# Side-chain replacements in a minibinder against a short chain dehydrogenase

The target was a short chain dehydrogenase from Pseudomonadota.

Target sequence: MNNAGIFDPADGAPGAASIGAVRRVMEVNFIGALAMTQAMLPLLRKSPAARIVNLSSSLGSLALNGDSSSTYYAQQFIGYNASKAAMNMLTVQLHEALKSDGVKVNSVSPGFVKTDLTGYGTMSPEGGARLPVHFALHAGESGLFVEPDGRSPW

Starting binder sequence: MKKYLVPMSGGNTPFAIEGSDEVYEEALRIQEEVEEKIAERSGYDFEASKKLKKFNEVLEKLEEEEE

The predicted pose of the binder on its target:
């Protein structure tokens, strides 16, 4: 499982990020996910035990971005972080919209996976896939935001 | 009825559905169509065959380990 979505190297702090980069990141990471969800809804509603995993990130946590003691505080990628916060809102609203259909919806951070996109991270791709696969295939919970260490603050 | 994991290219919104092989094939067709539209709008090249292959390899390894 790759790091979810895309980074753009011209993304950055709010005062410096390229607007074009932010637009591209939002288009792929959030708008793309919303469009995919809408297109799949008829199939998802017909499935007796459908599950949706919205690949998010702790970088999308509003609480962690605002906490100066957090390791995420200094990671100012406004386009990427906003796109993952938007994914969290998608989880919240889909969970409520689909729970009567028995569909489970969760935001899952795979952990900080080292990829060509980020250039750093401490987790292998196999390690990064474990939590998303568990939530896609097995978990009984819905409406959560989780990371490998447990519940993540929104 | 079988449970299918439908991974997005790039791993953005994987989901599981239960249904026939035909339902799974329809999900894959929808996924491809939507990704093409996103690519046209964003300029992002979902040259997803490379990333999708790597993602599927990871899933296969994890399924083997769950045994």
């Amino acid at each position: 499982m790759n790091n979810a979505g895309i980074f753009d190297p011209a993304d950055g702090a709010p005062g410096a990020a390229s607007i074009g980069a932010v637009r591209r990141v939002m288009e792929v990471n959030f708008i793309g996910a919303l469009a995919m969800t809408q297109a799949m809804l008829p199939l998802l509603r017909k499935s007796p035990a459908a599950r949706i995993v919205n690949l998010s990130s702790s970088l999308g946590s509003l609480a962690l971005n605002g906490d100066s003691s957090s390791t995420y505080y200094a990671q100012q990628f406004i386009g990427y972080n906003a796109s993952k916060a938007a994914m969290n809102m998608l989880t919240v609203q889909l969970h409520e919209a689909l729970k009567s259909d028995g569909v489970k919806v969760n935001s899952v951070s795979p952990g900080f996976v080292k990829t060509d996109l980020t250039g750093y991270g401490t987790m292998s791709p196999e390690g990064g896939a474990r939590l998303p696969v568990h939530f896609a295939l097995h978990a009984g919970e819905s409406g959560l935001f989780v990371e490998p260490d447990g519940r993540s603050p929104w | 009825m079988k449970k299918y994991l439908v991974p997005m290219s790039g791993g953005n919104t994987p989901f599981a559905i239960e249904g026939s092989d035909e339902v799974y094939e329809e999900a894959l067709r929808i996924q491809e169509e939507v990704e093409e539209k996103i690519a046209e709008r964003s300029g992002y090249d979902f040259e997803a065959s490379k990333k999708l292959k790597k993602f599927n390899e990871v899933l296969e390894k994890l399924e083997e380990e769950e045994e």

All structures and binding effects described here were computed, and none has been tested by experiment.

## Trial 1: Phe15 to Trp and Val34 to Leu

The variant with Phe15 to Trp and Val34 to Leu showed a predicted loss in affinity against the starting design. Phe15, on the binder's second strand, had rested against target Met40, Leu44 and Ile52, while Val34, on its first helix, had met target Ala35 and Met36. The variant could not be placed reliably on the target. Either larger side chain may have crowded this hydrophobic surface, but their effects could not be separated. The starting sequence remained the working design.

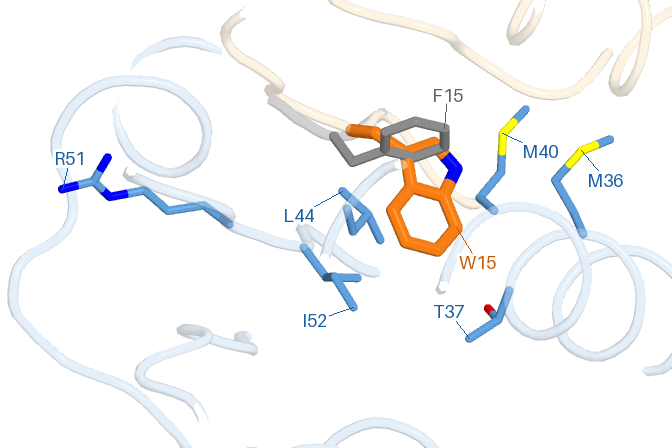
Binder Phe15 to Trp, with the old side chain in gray, the new one in orange and target residues, including Met40, Leu44 and Ile52, in blue. The close-ups each come from a single predicted structure, whose polar contacts are dashed; the description keeps to bonds found in a majority of the models.

## Trial 2: Glu63 to Phe

For Glu63 to Phe, the model predicted greatly improved binding. Glu63, on the binder's second helix, had made no lasting contact with the target, whereas the phenylalanine lay against target Ala136 and Leu137. Covering this nonpolar patch with a ring, where a carboxylate had little to offer, probably explained the gain. Nearby, binder Ala16 reached target Ala136, although binder Lys3 lost its packing against Leu137. The replacement entered the working design.

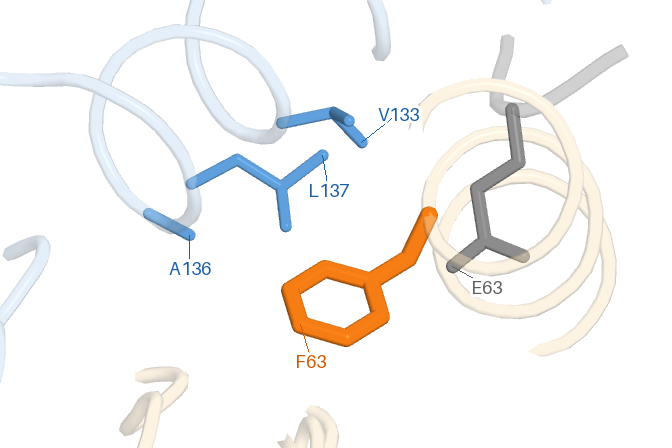
Binder Glu63 to Phe beside target Val133, Ala136 and Leu137, with the old binder laid onto the new pose.

## Trial 3: Val6 to Ser and Glu18 to Asp

Val6 to Ser and Glu18 to Asp together gave a binder predicted to be looser than the working design. Val6, on the binder's first strand, had only grazed target Met40, and serine made no steady contact. Binder Asp18 kept the backbone hydrogen bond to target Ser47 but lost the glutamate's contact with target Pro48. Either the shorter acid or the more polar strand residue could have been responsible. Neither was kept.

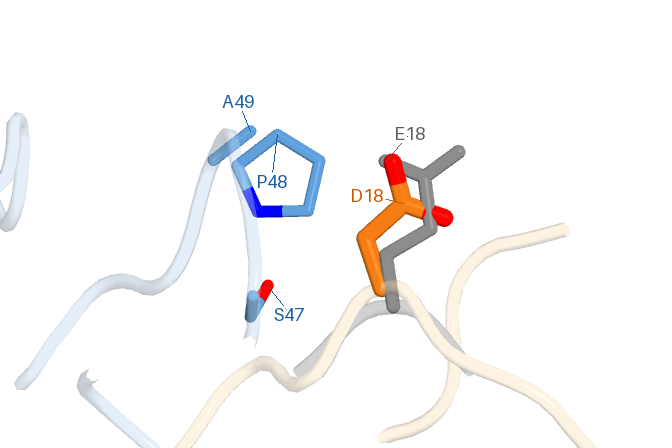
Binder Glu18 to Asp beside target Ser47, Pro48 and Ala49.

## Trial 4: Ile17 to Phe and Val58 to Ala

Modelled with the target, the variant with Ile17 to Phe and Val58 to Ala appeared to be a far stronger binder. On the binder's second strand, Ile17 had just reached target Leu44 and Ser47, while phenylalanine settled against target Leu43, Leu44 and Ala50. On the second helix, Ala58 kept the valine's contact with target Pro125 and gave up Glu126. A backbone hydrogen bond also formed between binder Gly11 and target Gly5. The ring's fuller hydrophobic packing was a plausible contributor, though neither replacement was tested alone. Both were carried forward.

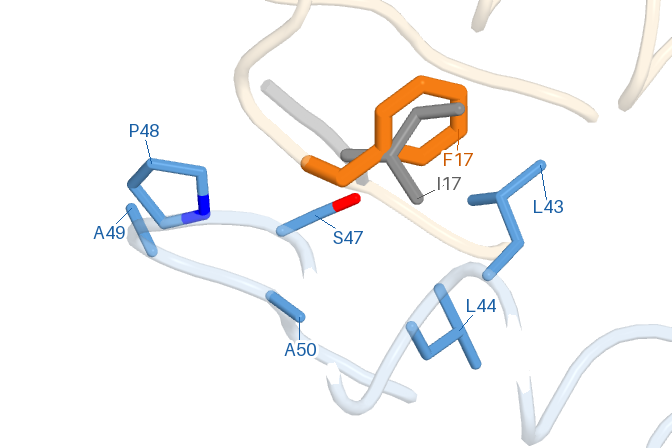
Binder Ile17 to Phe near target Leu43, Leu44, Ser47 and Ala50.

## Trial 5: Val6 to Ala

With Val6 to Ala, the binder was predicted to bind far more weakly than the working design. Both side chains only brushed target Met40, so direct contact did not explain the drop. The following binder loop did change: Met8 left target Ala33, and Gly11 lost its hydrogen bond to target Gly5 while Asn12 gained one. Valine favors strand geometry and may have supported the fold that positioned this loop, which would also fit the earlier serine variant. Val6 stayed.

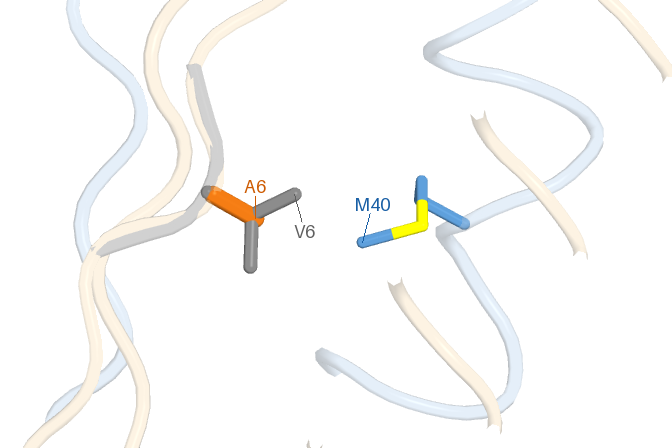
Binder Val6 to Ala beside target Met40.

## Trial 6: Phe55 to Tyr

The Phe55 to Tyr variant showed a computed loss in affinity. Phe55, on the binder's second helix, had sat among target Asn3, Leu55, Pro110 and Gly128. Tyrosine added target Ala129 and a hydrogen bond to the Gly128 backbone, but lost Leu55 and Pro110. Binder Met8 also shifted from target Ala33 and Met36 to Leu55, and binder Gly10 lost a backbone hydrogen bond to target Gly5. The new bond apparently did not offset these changes, and Phe55 was retained.

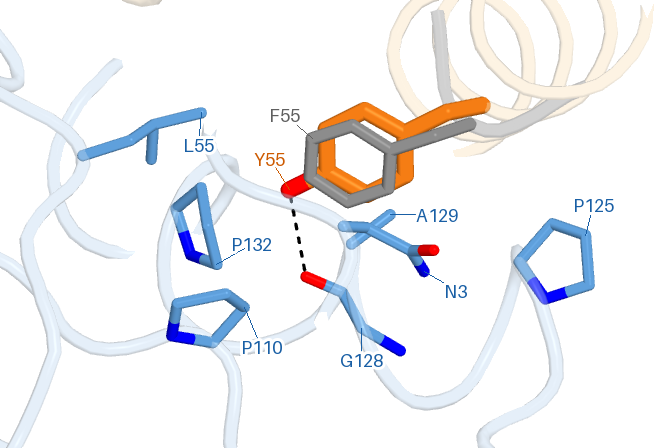
Binder Phe55 to Tyr among target Asn3, Leu55, Pro110, Gly128 and Ala129.

## Trial 7: Gln31 to Lys

The prediction for Gln31 to Lys was improved binding. Gln31, on the binder's first helix, had made only glancing contact with target Met36 and Met40. Lysine lay more fully against Met36. No salt bridge appeared, so the benefit may have come from lysine's long hydrocarbon stem meeting the methionine. Lys31 joined the working design.

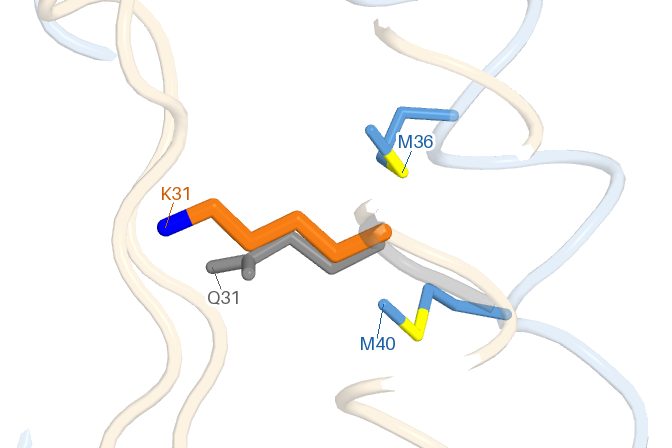
Binder Gln31 to Lys beside target Met36 and Met40.

## Trial 8: Val34 to Ile

Val34 to Ile produced a binder expected to be about as tight as the working design. Isoleucine preserved the contacts with target Ala35 and Met36 and extended to Ala39. There seemed to be room for an extra methyl group along this target helix, but little reward for it. Val34 was kept.

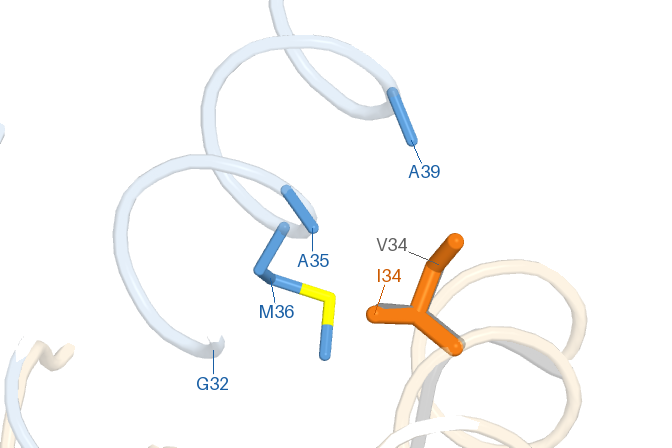
Binder Val34 to Ile beside target Gly32, Ala35, Met36 and Ala39.

## Trial 9: Leu5 to Phe and Phe46 to Ile

In the modelled complex, the variant with Leu5 to Phe and Phe46 to Ile seemed a weaker binder. On the binder's first strand, Phe5 made firmer contact with target Ala136 than leucine had. In the loop between the binder's helices, however, Ile46 scarcely reached target Val28, which Phe46 had covered, and binder Tyr44 lost that residue too. Uncovering Val28 may have outweighed the new contact, though the replacements were not separated. Both were dropped.

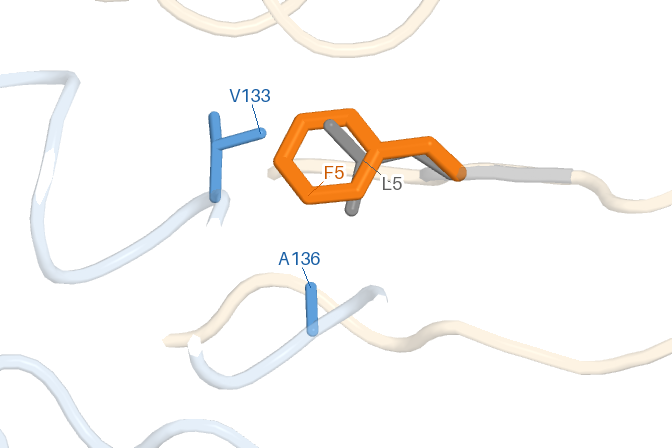
Binder Leu5 to Phe beside target Val133 and Ala136.

## Trial 10: Glu18 to Leu and Phe63 to Met

With Glu18 to Leu and Phe63 to Met, the binder was computed to bind far more weakly. Binder Glu18 had lain along target Pro48 and Ala49, with a backbone hydrogen bond to Ser47; leucine retained only a faint contact with Ser47. Binder Phe63 had spanned target Val133, Ala136 and Leu137, whereas methionine reached only Leu137. Both sites lost packing, so either could have driven the decline. The working design was unchanged.

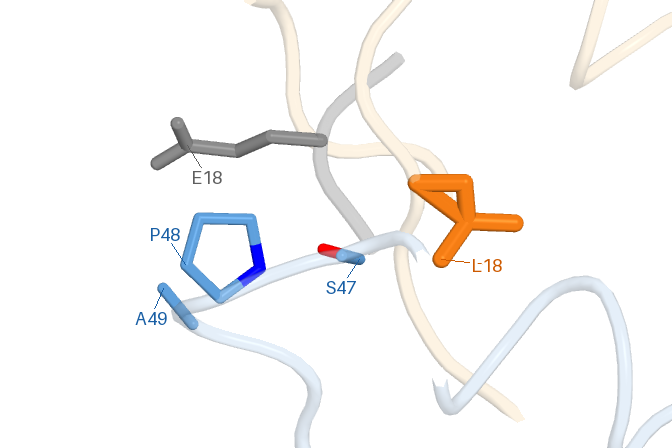
Binder Glu18 to Leu beside target Ser47, Pro48 and Ala49.

## Trial 11: Pro14 to Val and Glu35 to Asp

The variant with Pro14 to Val and Glu35 to Asp showed a predicted gain in affinity. On the binder's second strand, Val14 kept the backbone hydrogen bond with target Val53 and the contact with Leu55, but lost the proline's packing against Val53. On the first helix, Asp35 only skimmed target Met36, which the glutamate had leaned against.

These local contacts did not explain the gain. Valine suits a strand better than proline and may have helped seat the adjoining loop, where binder Met8 gained target Gly32 and binder Asn12 traded a hydrogen bond to target Asn29 for packing against Asn29 and Ala33. Neither replacement was isolated, and both were carried forward.

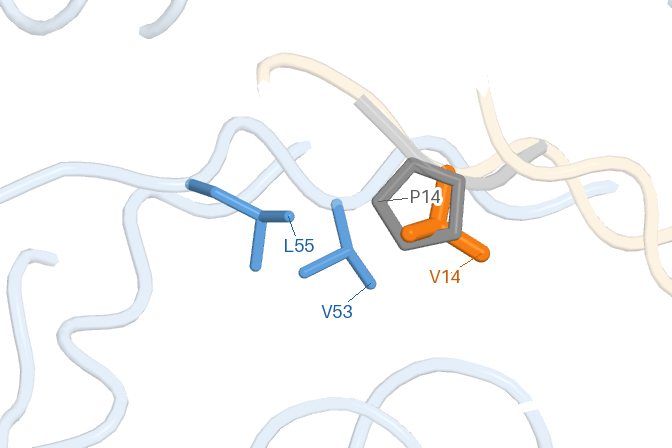
Binder Pro14 to Val beside target Val53 and Leu55.

## Trial 12: Ala27 to Leu and Phe55 to Ser

For Ala27 to Leu with Phe55 to Ser, the model predicted impaired binding. On the binder's first helix, Leu27 kept target Met40 and added Leu43, but binder Val23 lost Leu43 and binder Ile30 lost Met40. Binder Ser55 held only target Asn3, giving up the ring's contacts with Leu55 and Gly128. Removing the ring, displacing the leucine's neighbors, or both could have accounted for the loss. Neither replacement was adopted.

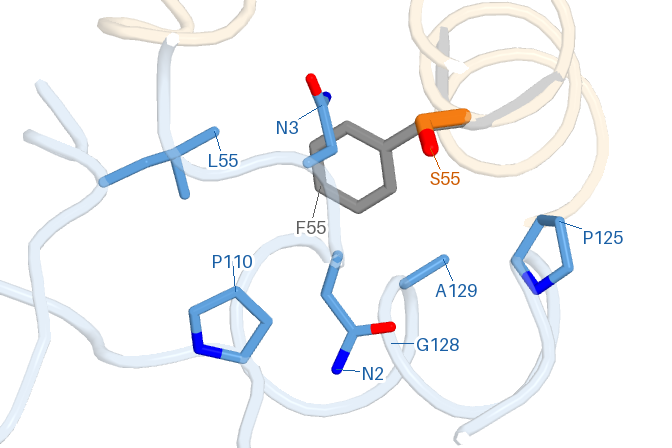
Binder Phe55 to Ser near target Asn3, Leu55 and Gly128.

## Trial 13: Tyr44 to Ile

Tyr44 to Ile gave a binder predicted to be roughly as tight as the working design. Either side chain at this binder loop position contacted target Ile6, suggesting that nonpolar bulk was enough without the ring or hydroxyl. Tyr44 remained.

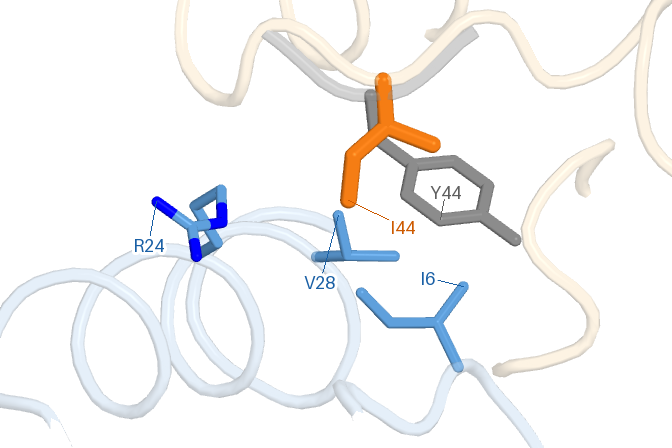
Binder Tyr44 to Ile near target Ile6, Arg24 and Val28.

## Trial 14: Phe15 to Arg and Arg41 to Lys

As modelled, the variant with Phe15 to Arg and Arg41 to Lys appeared to be a far weaker binder. Binder Phe15 had nestled among target Met36, Thr37, Met40, Leu44 and Ile52. Arginine formed a hydrogen bond to Thr37 but lost Ile52 and brought a charge into largely nonpolar surroundings. On the binder's first helix, Lys41 still touched target Glu27 but lacked the arginine's salt bridge. Both the charge burial and the lost ion pair were plausible costs, in unknown proportion. The variant was set aside.

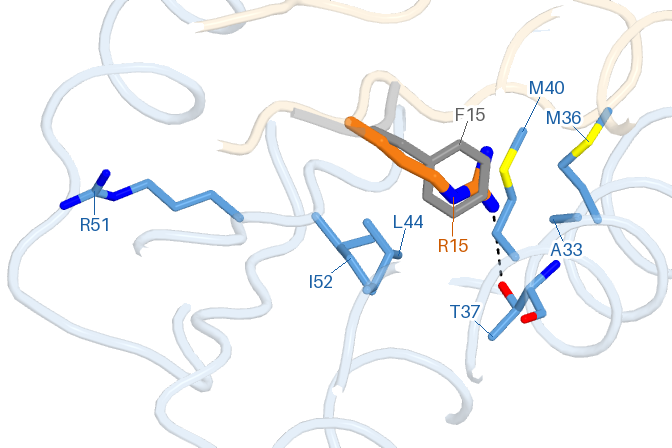
Binder Phe15 to Arg among target Met36, Thr37, Met40, Leu44 and Ile52.

## Trial 15: Phe55 to Tyr

With Phe55 to Tyr, now alongside Val14, Lys31 and Asp35, the binder was expected to bind about as strongly as the working design. Tyrosine again lost target Leu55 and hydrogen bonded to the Gly128 backbone, but this time it reached Pro110 and Pro125 as well as Ala129, and binder Met8 kept its contacts. Those differences may explain why the earlier penalty disappeared. Phe55 stayed.

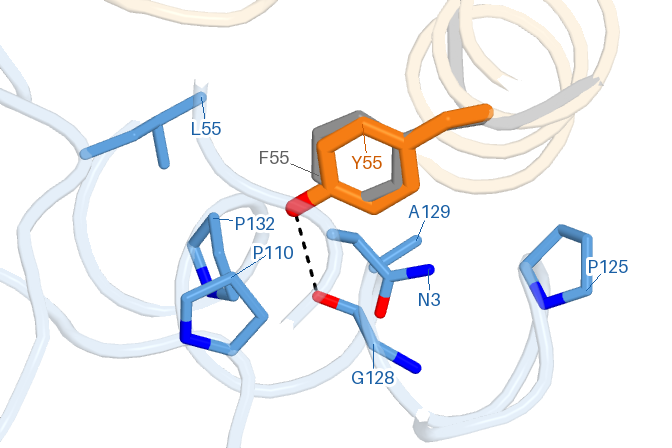
Binder Phe55 to Tyr among target Leu55, Pro110, Pro125, Gly128 and Ala129.

## Trial 16: Ile30 to Phe

The Ile30 to Phe variant showed essentially no change in computed affinity. Ile30, on the binder's first helix, had touched target Ala39 and Met40. Phenylalanine kept Ala39 and exchanged Met40 for Met36 and Leu43, apparently an even trade of hydrophobic surface. Ile30 was retained.

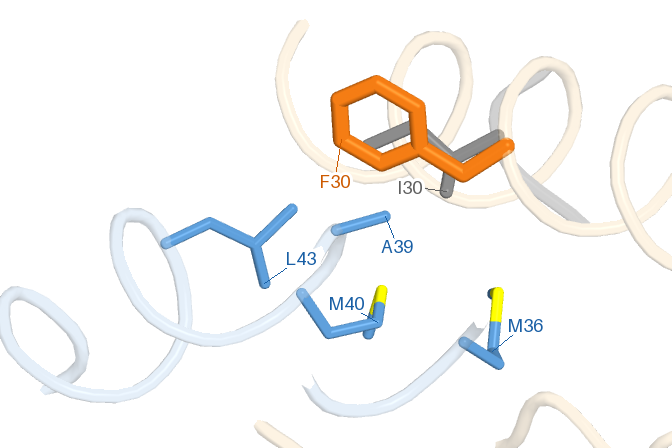
Binder Ile30 to Phe beside target Met36, Ala39, Met40 and Leu43.

## Trial 17: Glu66 to Arg

The prediction for Glu66 to Arg was largely unaltered binding. Glu66, near the end of the binder's second helix, had rested against target Leu137, while arginine only grazed Arg130 and Leu137. Tolerance of a charge reversal suggested that this peripheral position contributed little. Glu66 was kept.

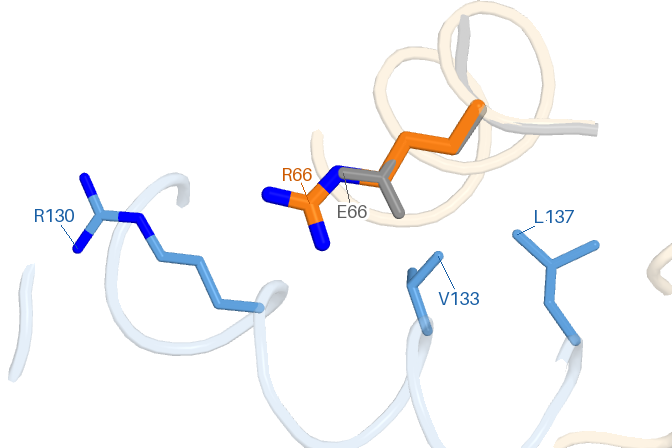
Binder Glu66 to Arg near target Arg130, Val133 and Leu137.

## The resulting design

The best design overall carried Pro14 to Val, Ile17 to Phe, Gln31 to Lys, Glu35 to Asp, Val58 to Ala and Glu63 to Phe. It was predicted to bind far better than the starting design, and its interface was modelled with confidence.

Final binder sequence: MKKYLVPMSGGNTVFAFEGSDEVYEEALRIKEEVDEKIAERSGYDFEASKKLKKFNEALEKLFEEEE

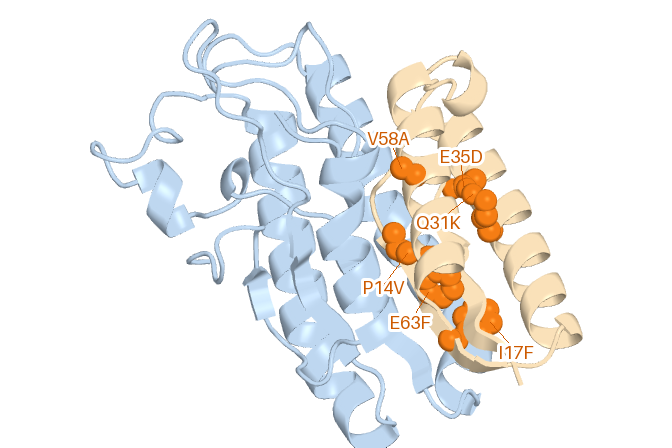
The whole final complex, with the target in pale blue, the binder in pale orange and the side chains that differ from the start as orange spheres.

## What this target wanted from a binder

The predictions favored a binder strand paired with the target's own, through backbone hydrogen bonds from binder positions 14, 16 and 18 to target Val53, Arg51 and Ala49. Around that pairing they favored phenylalanines on nonpolar patches: binder Phe15 against target Met40, Leu44 and Ile52, Phe17 against Leu43, Leu44 and Ala50, Phe55 against Leu55 and Gly128, and Phe63 against Val133 and Leu137. The clearest evidence was for Phe63, which gave a large predicted gain alone.

Single replacements also favored the long side chain of binder Lys31 and the branched Val6, despite the latter's slight contact with the target. Binder Val14, Glu18, Phe46 and Arg41, with its salt bridge to target Glu27, were supported only by paired replacements. Binder positions 30, 34 and 44 each tolerated another hydrophobic residue without predicted benefit.

The predictions disfavored shrinking binder Val6, and went against variants that put tryptophan or a charge at position 15, replaced Glu18, or removed the ring at 46, 55 or 63. New hydrogen bonds from binder Tyr55 or Arg15 displaced existing hydrophobic contacts, and no variant carrying them improved predicted binding.